# Changing the interface of a minibinder against an ABC transporter protein

The target is a putative ABC transport system ATP-binding protein from Eubacteriales, possibly just one domain of it. The site spans helices, loops and strands, mixing aromatic side chains with polar and charged ones. The binder is a helical minibinder of 72 residues. All structures and binding outcomes here are computed predictions, and none comes from an assay.

Target sequence: MKEIFKTENLRFLNMLSYKDIAIPRTGMTFIKGPSGAGKSSLLKLLNASASPSSGSIYYEGKELESFDTVELRKEVILIGQSVYLFDESIEENFRLYYSYRDLPAPDEETMLSYLRLCEADFGLLKSCVSLSGGERQRVYIAIYLSFLPKVLLLDEPTSALDLKTARMLLKNLKEFAAEKEMTMIVVSHDDALAEEFSDHLVSITREEA

Starting binder: MKKDKEMFRKGFENTIKYGIEKDKKLARKFLKELEKIPDDDKKSFFALVKRAHQKMGGAPKNFMDADKLPKQ

This is the structural model for those sequences.
């Protein structure tokens, strides 16, 4: 199967009509389009966080609705712009999120390696309450990336970053995804970053229902 | 923890509006439970969040962000 996702006649909230979309299994795919075209909504539809009004989504050749959603969401992880970290240390948040999956937490060296990859090595004992929104998002990405999902859906992961840090983050994520054969799907309003880092580009347009 | 509860309340409410049917049923149950947890009862809140992650495959706050949905 070449495509990891395929959509047919997809509509949401009876206001968003998507042209048929195909997303390749490999590489980093950027979703671009004007504000209000449904970029963030598309990500929510791809991991079954939202229900389409009509149409179909196929994940790995099967209707998305046919999957057990708990298992699907372990494989297809959505990281939105607003993330929740407990008012605890970075290390404790790692341990809490691993416990939700009944998995042993990784060792500290592994935690640090993912934090460094995500430009988020603020120290394992750093309290998450003191982190900026962008810093919190990168810690959250590091935690969920360490689960090695098949698909990572990222909603505006660089919007709070200066350009140098944004480029480093995207470079690191793209290289990691290639190494692990992970699919990354990124929504960004920064056309220059999308052109620089995309392996594939999906354009969506504002269409009336 | 009042702010955290409000974030999860909104997440469950968005799930009830826009989620798949299985999630809507779970979100209704979790929302009722959340409303009974005192603001200073951190252990009960963490336990609810754990159960929501396990039953739904992720925290409700992360499922639906109302600020990102198109307006009707």
């Amino acid at each position: 199967m070449k495509e990891i996702f395929k959509t047919e006649n997809l509509r949401f909230l009876n206001m968003l009509s998507y042209k048929d979309i195909a997303i390749p299994r490999t590489g980093m795919t950027f979703i671009k389009g004007p504000s209000g075209a449904g970029k963030s909504s598309l990500l929510k539809l791809l991991n079954a966080s939202a229900s389409p009004s009509s149409g179909s989504i196929y994940y790995e050749g099967k209707e998305l609705e046919s999957f057990d959603t708990v298992e699907l969401r372990k494989e297809v992880i959505l990281i939105g712009q607003s993330v929740y970290l407990f008012d605890e240390s970075i290390e404790e948040n790692f341990r809490l999120y691993y416990s939700y999956r009944d998995l042993p937490a990784p060792d500290e060296e592994t935690m640090l390696s993912y934090l460094r990859l995500c430009e988020a090595d603020f120290g394992l004992l750093k309290s998450c309450v003191s982190l900026s929104g962008g810093e919190r998002q990168r810690v959250y990405i590091a935690i969920y990336l360490s689960f090695l999902p098949k698909v990572l859906l990222l909603d505006e992961p660089t919007s709070a970053l200066d350009l140098k840090t944004a480029r480093m983050l995207l470079k690191n994520l793209k290289e990691f995804a290639a190494e692990k054969e992970m699919t990354m799907i990124v929504v960004s309003h920064d056309d220059a970053l999308a052109e620089e880092f995309s392996d594939h580009l999906v354009s969506i347009t504002r269409e009336e229902a | 923890m009042k702010k955290d509860k409000e974030m999860f309340r909104k997440g469950f409410e968005n799930t009830i509006k826009y989620g798949i049917e299985k999630d809507k049923k779970l979100a209704r149950k979790f929302l009722k439970e959340l409303e009974k947890i005192p603001d200073d009862d951190k252990k009960s809140f963490f336990a609810l969040v754990k159960r929501a992650h396990q039953k739904m495959g992720g925290a409700p706050k992360n499922f639906m962000d109302a600020d990102k949905l198109p307006k009707q």

Each design is compared with its parent, meaning the best sequence up to that point.

## Design 1: G19H

Binder Gly19, in the loop after helix 1, becomes histidine. The glycine only grazes target Ser49 and Ser51.

The change is predicted to impair binding severely and is dropped. No reliable complex emerges, so there are no new contacts to inspect. The loop may lack room for a bulky side chain, or need a backbone shape that glycine adopts easily.

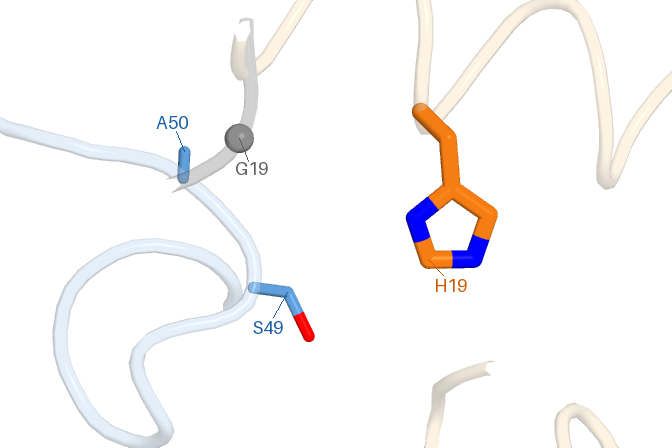
G19H overlaid on the parent's pose near target Ser49 and Ala50, with the old residue gray, the new one orange and target residues blue. Only one of the repeated predictions is pictured each time, with dashes for its possible hydrogen bonds; some don't hold up in repeat predictions, and the text doesn't count them.

## Design 2: N62L

Leucine replaces binder Asn62 in helix 4, which lightly brushes target Leu78.

Predicted binding is essentially unchanged, and the parent stays. Leu62 makes only faint contact with target Asn47, Ser49 and Leu78, so it probably buries too little hydrophobic surface to matter.

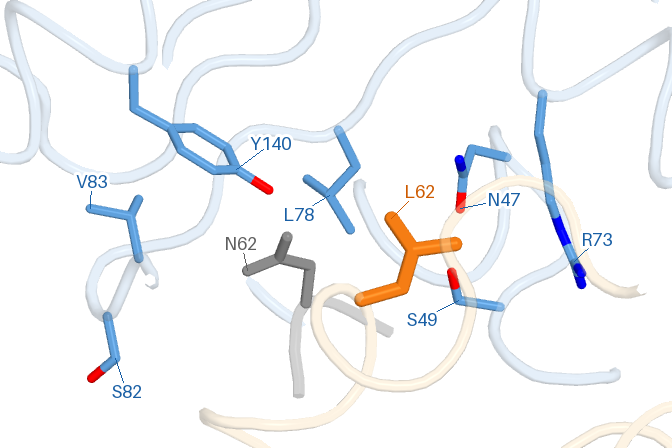
N62L among target Asn47, Ser49, Arg73 and Leu78.

## Design 3: A59V/F63M/K68L

In binder helix 4, Ala59 has no lasting target contact and Phe63 skims target Lys44 and Ser49. Binder Lys68, in the following loop, just reaches target Gln81.

This design comes out ahead in the prediction and becomes the parent. Val59 now rests against target Ser49 and Arg73, Met63 against target Lys44 and Ser49, and Leu68 against that same lysine. Elsewhere, binder Tyr18 meets target Phe12, and binder Asp65 gains a salt bridge to target Lys44 while nearing the like-charged target Asp155.

Lysine and arginine have hydrocarbon stems that nonpolar side chains can cover, which may explain the gain. No single change can be credited.

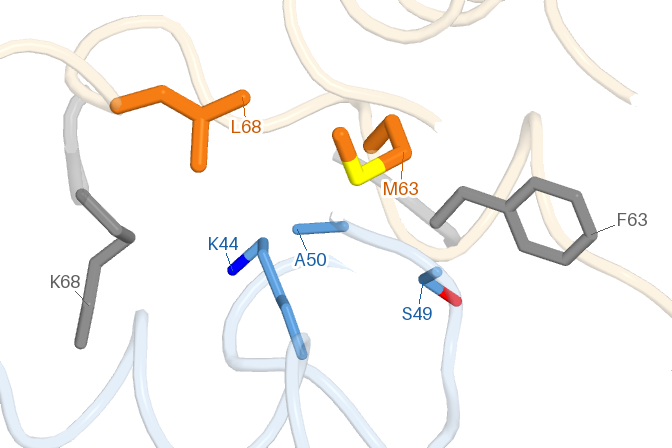
K68L and F63M beside target Lys44, Ser49 and Ala50, with the old binder overlaid on the new pose.

## Design 4: M7W/D23W/K55Y

Binder Met7 in helix 1 lies against target Tyr84, and binder Asp23 in helix 2 forms a salt bridge with target Arg73. Binder Lys55 in helix 3 grazes target Val70.

The trio falls far behind in the prediction and is discarded. Trp7 contacts target Ser82 instead, Trp23 leans on target Thr69 and Arg73, and Tyr55 remains peripheral. Binder Tyr18 and Gln54 also lose contacts. Giving up the salt bridge is a plausible cost, though the added bulk could also contribute.

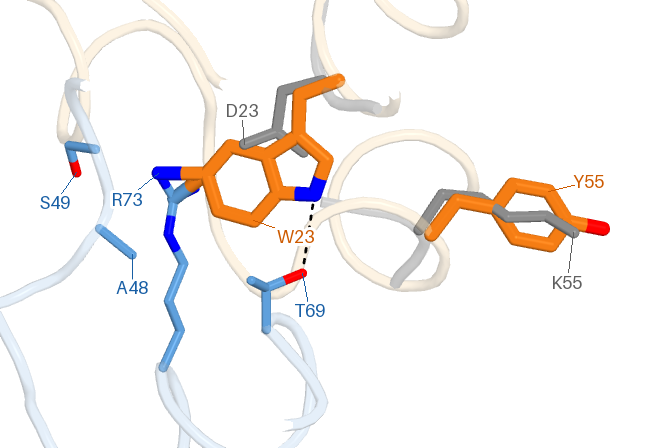
D23W and K55Y with target Ala48, Ser49, Thr69 and Arg73.

## Design 5: D4S/F45Y/Q54F

Binder Asp4 in helix 1 touches and hydrogen bonds to target Tyr84, close to the like-charged target Asp87. In binder helix 3, Phe45 brushes target Tyr84 and Gln54 hydrogen bonds to the backbone of target Tyr100.

Together the changes are predicted to impair binding, so the parent stays. Ser4 still touches target Tyr84, while Tyr45 and Phe54 hardly engage the target. Both hydrogen bonds are gone with little packing in return, which likely outweighs any relief of charge repulsion.

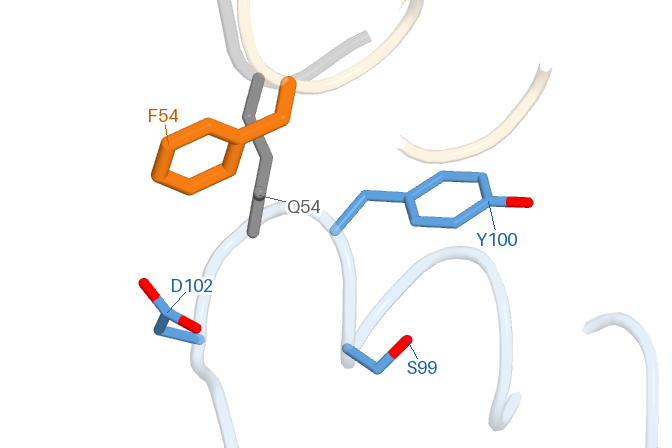
Q54F near target Ser99, Tyr100 and Asp102.

## Design 6: K61V

Valine replaces binder Lys61 in helix 4, which lies against target Tyr84 and Tyr97.

The change is predicted to improve binding and is carried forward. Val61 nestles against target Val83 and Tyr84, and binder Phe46 gains contact with target Glu88. A compact nonpolar side chain probably suits this hydrophobic patch because it avoids the cost of partly stripping water from a charge.

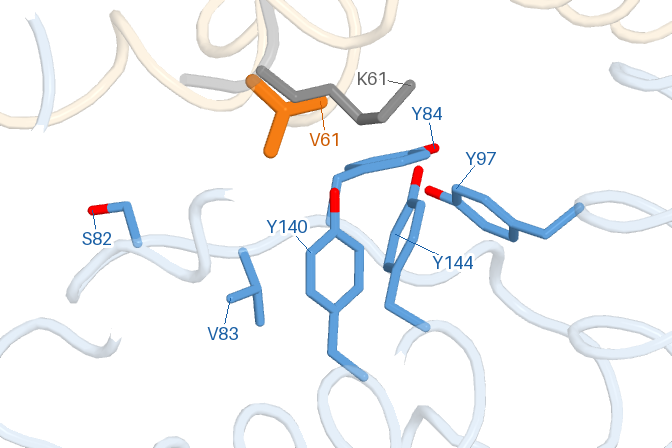
K61V among target Val83, Tyr84, Tyr97 and Tyr140.

## Design 7: Y18M

Binder Tyr18 in helix 1 becomes methionine. Its ring sits against target Phe12 and Leu13, and its backbone hydrogen bonds to that of target Ser51.

The prediction puts this design level with the parent, which is retained. Met18 preserves all those contacts, suggesting that a flexible hydrophobic chain can stand in for the ring.

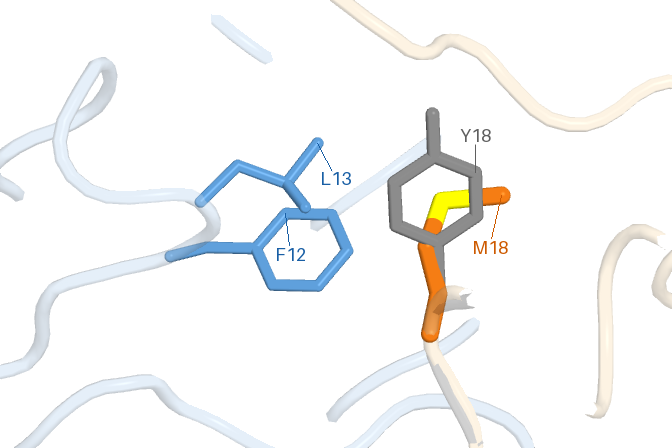
Y18M beside target Phe12 and Leu13.

## Design 8: Y18K/G19W/M64H

Binder Tyr18 covers target Phe12 and Leu13, while binder Gly19 skims target Ser49, Ala50 and Ser51. Binder Met64 in helix 4 lightly touches target Ser82 and Tyr84.

Predicted binding deteriorates sharply, and the changes are dropped. The binder cannot be placed with confidence. Bulk at position 19 is a reasonable suspect given G19H, but the other changes may add to the damage.

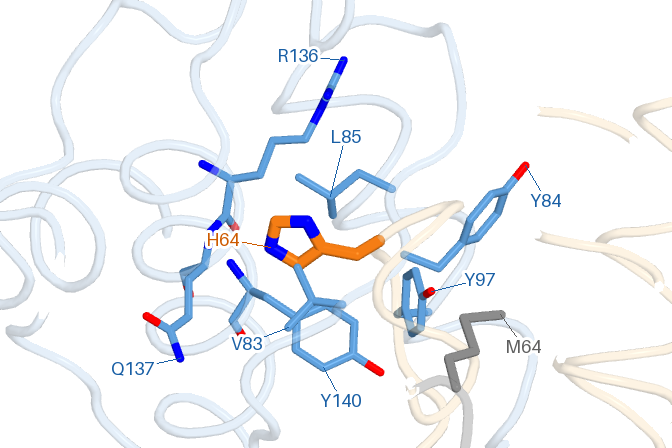
M64H overlaid on the parent's pose near target Val83, Tyr84, Tyr97 and Tyr140.

## Design 9: D23K/N62D/D65E

Binder Asp23 pairs with target Arg73. In this parent, binder Asn62 hydrogen bonds to target Asn47 and Ser49 and contacts target Leu78. Binder loop residue Asp65 forms a salt bridge with target Lys44 and hydrogen bonds to the backbone of target Gln81 and Ser82.

This combination comes out far behind in the prediction and is set aside. Without a trustworthy pose the cause is uncertain, but a lysine facing target Arg73 would be expected to turn attraction into repulsion.

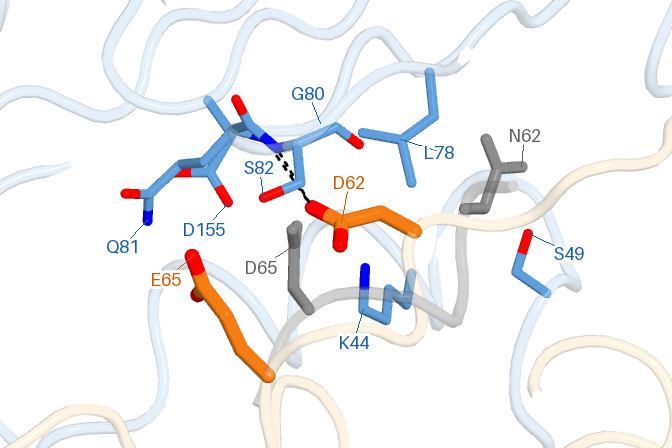
D65E and N62D with target Lys44, Ser49, Leu78, Gln81, Ser82 and Asp155.

## Design 10: D65N

Asparagine removes the charge of binder Asp65, which engages target Lys44, Gln81 and Ser82 but also sits near target Asp155.

There is no appreciable change in predicted binding, and aspartate stays. Asn65 loses the salt bridge and hydrogen bonds, merely brushing target Gln81 and Ser82. Relief of repulsion from target Asp155 may offset those losses.

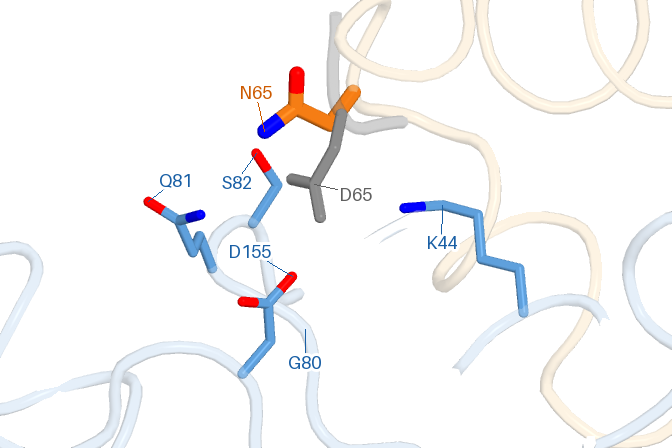
D65N near target Lys44, Gln81, Ser82 and Asp155.

## Design 11: F46R/Q54L/V59A

Binder Phe46 in helix 3 contacts target Phe86, Glu88 and Leu96. Binder Gln54 touches target Tyr100 and hydrogen bonds to its backbone, while binder Val59 rests on target Ser49 and Arg73.

The design roughly ties with its parent in the prediction and is not adopted. Arg46 forms a salt bridge with target Glu88, Leu54 keeps its packing without the hydrogen bond, and Ala59 retains only target Arg73. Binder Leu69 also picks up target Leu13. Gains and losses may cancel, or each may be small.

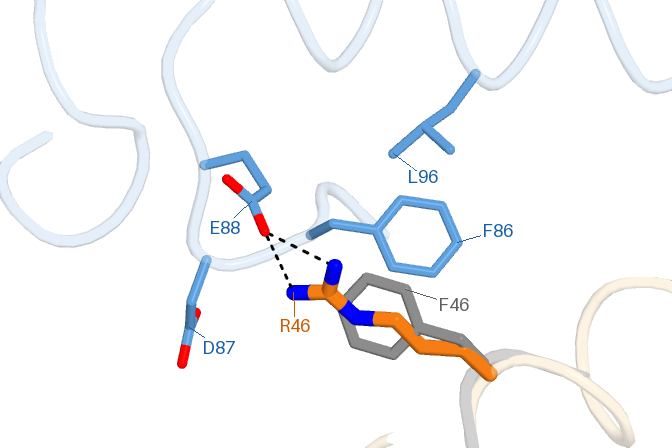
F46R with target Phe86, Asp87, Glu88 and Leu96.

## Design 12: T15V/V59A/N62D

Binder Thr15 in helix 1 has no persistent target contact. Binder Val59 meets target Ser49 and Arg73, and binder Asn62 engages target Asn47, Ser49 and Leu78.

These changes are predicted to impair binding greatly, and none is kept. Neither Val15 nor Ala59 holds a target contact, and Asp62 switches to a hydrogen bond with target Tyr140. Binder Tyr18 loses target Phe12 and Ser51. Such scattered effects suggest that the binder shifts, though the responsible change is not isolated.

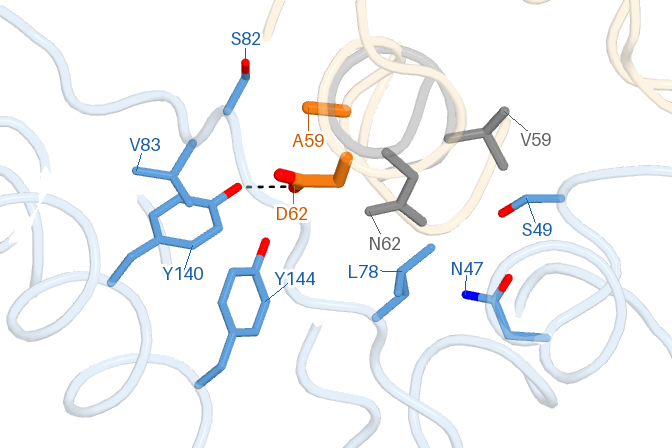
N62D and V59A with target Asn47, Ser49, Leu78 and Tyr140.

## Design 13: F8W/E35D/Q54L

Binder Phe8 in helix 1 lies against target Tyr84, and binder Glu35 in helix 2 has no regular target partner. Binder Gln54 hydrogen bonds to the backbone of target Tyr100.

Predicted binding holds about steady, so the parent remains. Trp8 keeps the aromatic contact, Asp35 stays off the interface, and Leu54 only grazes target Val70 and Tyr100. New packing by binder Val49, Val61 and Met63 may compensate for the lost hydrogen bond.

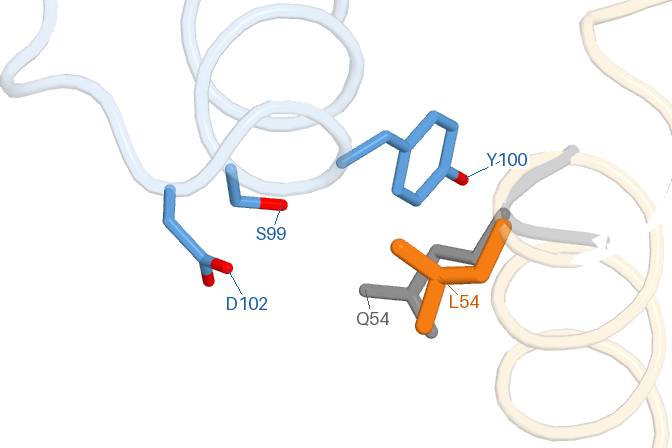
Q54L beside target Ser99, Tyr100 and Asp102.

## Design 14: Y18W/D23Y/L68H

Binder Tyr18 contacts target Phe12, Leu13 and Ser51, and binder Asp23 pairs with target Arg73. Binder Leu68 has no stable target contact in this parent.

In the prediction this design trails by a wide margin, and it is dropped. Trp18 keeps only target Leu13, Tyr23 trades the salt bridge for hydrogen bonds to target Thr69 and Arg73, and His68 stays unengaged. Tryptophan may fit poorly where tyrosine and methionine fit well, and neutral hydrogen bonds may not replace the charge pair.

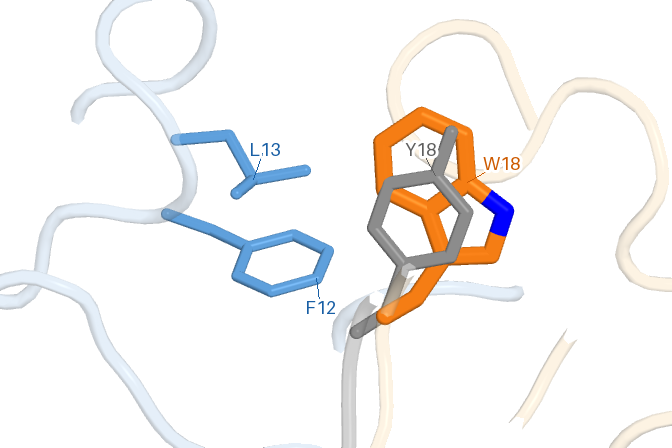
Y18W next to target Phe12 and Leu13.

## Design 15: N62D

Aspartate replaces binder Asn62, which hydrogen bonds to target Asn47 and Ser49 and touches target Leu78.

The change is about neutral for predicted binding and is not carried forward. The similarly shaped Asp62 keeps those contacts, although binder Gln54 loses its hydrogen bond. N62D alone therefore does not account for the large setbacks in designs 9 and 12.

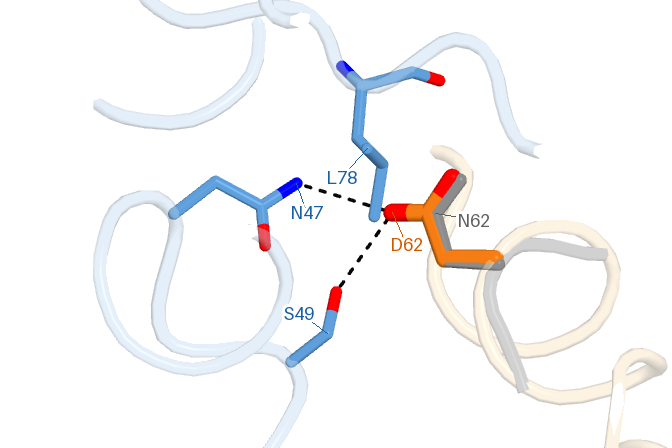
N62D with target Asn47, Ser49 and Leu78.

## Design 16: F46R

Binder Phe46, which sits against target Phe86, Glu88 and Leu96, becomes arginine with no accompanying changes.

Neither design nor parent clearly leads in the prediction, so phenylalanine stays. Arg46 loses target Leu96 but keeps the other contacts and adds a salt bridge to target Glu88, apparently an even trade.

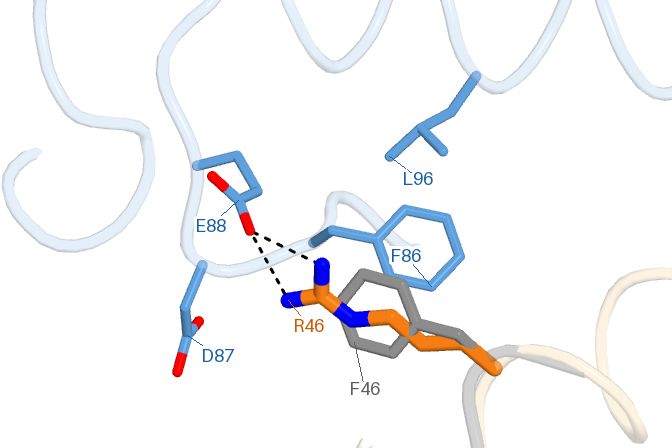
F46R beside target Phe86, Glu88 and Leu96.

## Design 17: F46P

Proline replaces binder Phe46, removing the ring that contacts target Phe86, Glu88 and Leu96.

Predicted binding is much the same, and the parent is kept. Pro46 touches only target Phe86. The contacts do not explain why a smaller residue that often disrupts helices is tolerated, although every side chain tried here does reach target Phe86.

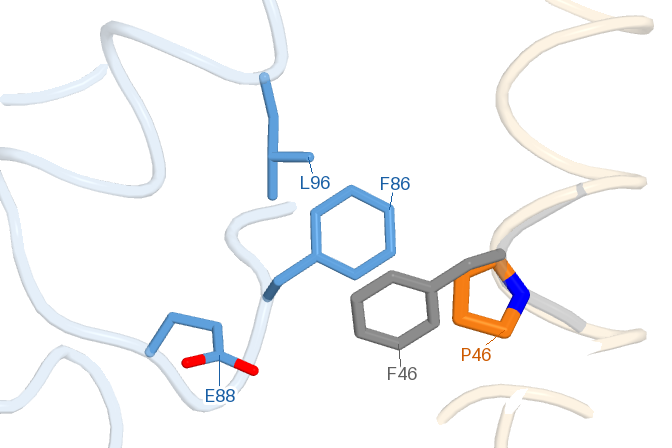
F46P near target Phe86, Glu88 and Leu96.

## The resulting binder: A59V/K61V/F63M/K68L

Design 6 is the best overall, coming out far ahead of the starting binder in the prediction, with a confidently modelled interface.

Final binder: MKKDKEMFRKGFENTIKYGIEKDKKLARKFLKELEKIPDDDKKSFFALVKRAHQKMGGVPVNMMDADLLPKQ

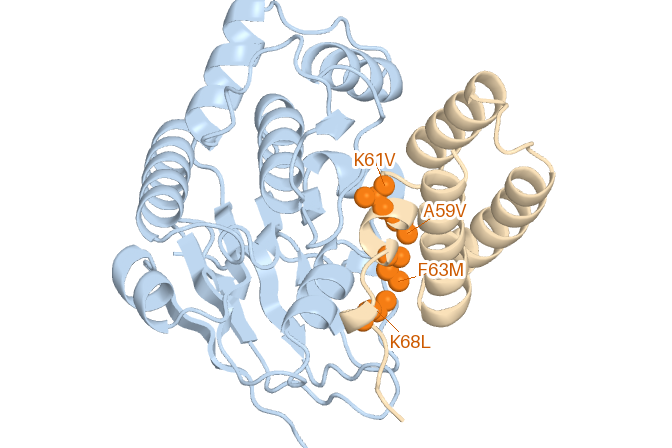
The whole final complex, with the target pale blue, the binder pale orange and the side chains changed by A59V/K61V/F63M/K68L as orange spheres.

## What this target wants from a binder

The predictions favor nonpolar side chains on binder helix 4. The clearest case is valine rather than lysine at position 61, against target Val83 and Tyr84. Binder Val59 and Met63 cover target Ser49, Arg73 and Lys44, but their benefit appears only as a group with Leu68.

Around that helix, binder Asp4, Met7 and Phe8 gather on target Tyr84, and helix 3 covers target Phe86, Tyr97 and Tyr100. Tyrosine or methionine at binder position 18 suits target Phe12 and Leu13. The predictions also favor keeping binder Gly19 and the salt bridge from binder Asp23 to target Arg73. Every design replacing that aspartate falls far behind, though each carries other changes too.

Binder positions 46, 62 and 65 tolerate the single changes tried, and neither adding a salt bridge at 46 nor removing one at 65 noticeably moves predicted binding. What the predictions disfavor is bulk at position 19 and, less certainly, tryptophan at 18 or an aromatic or positive side chain at 23.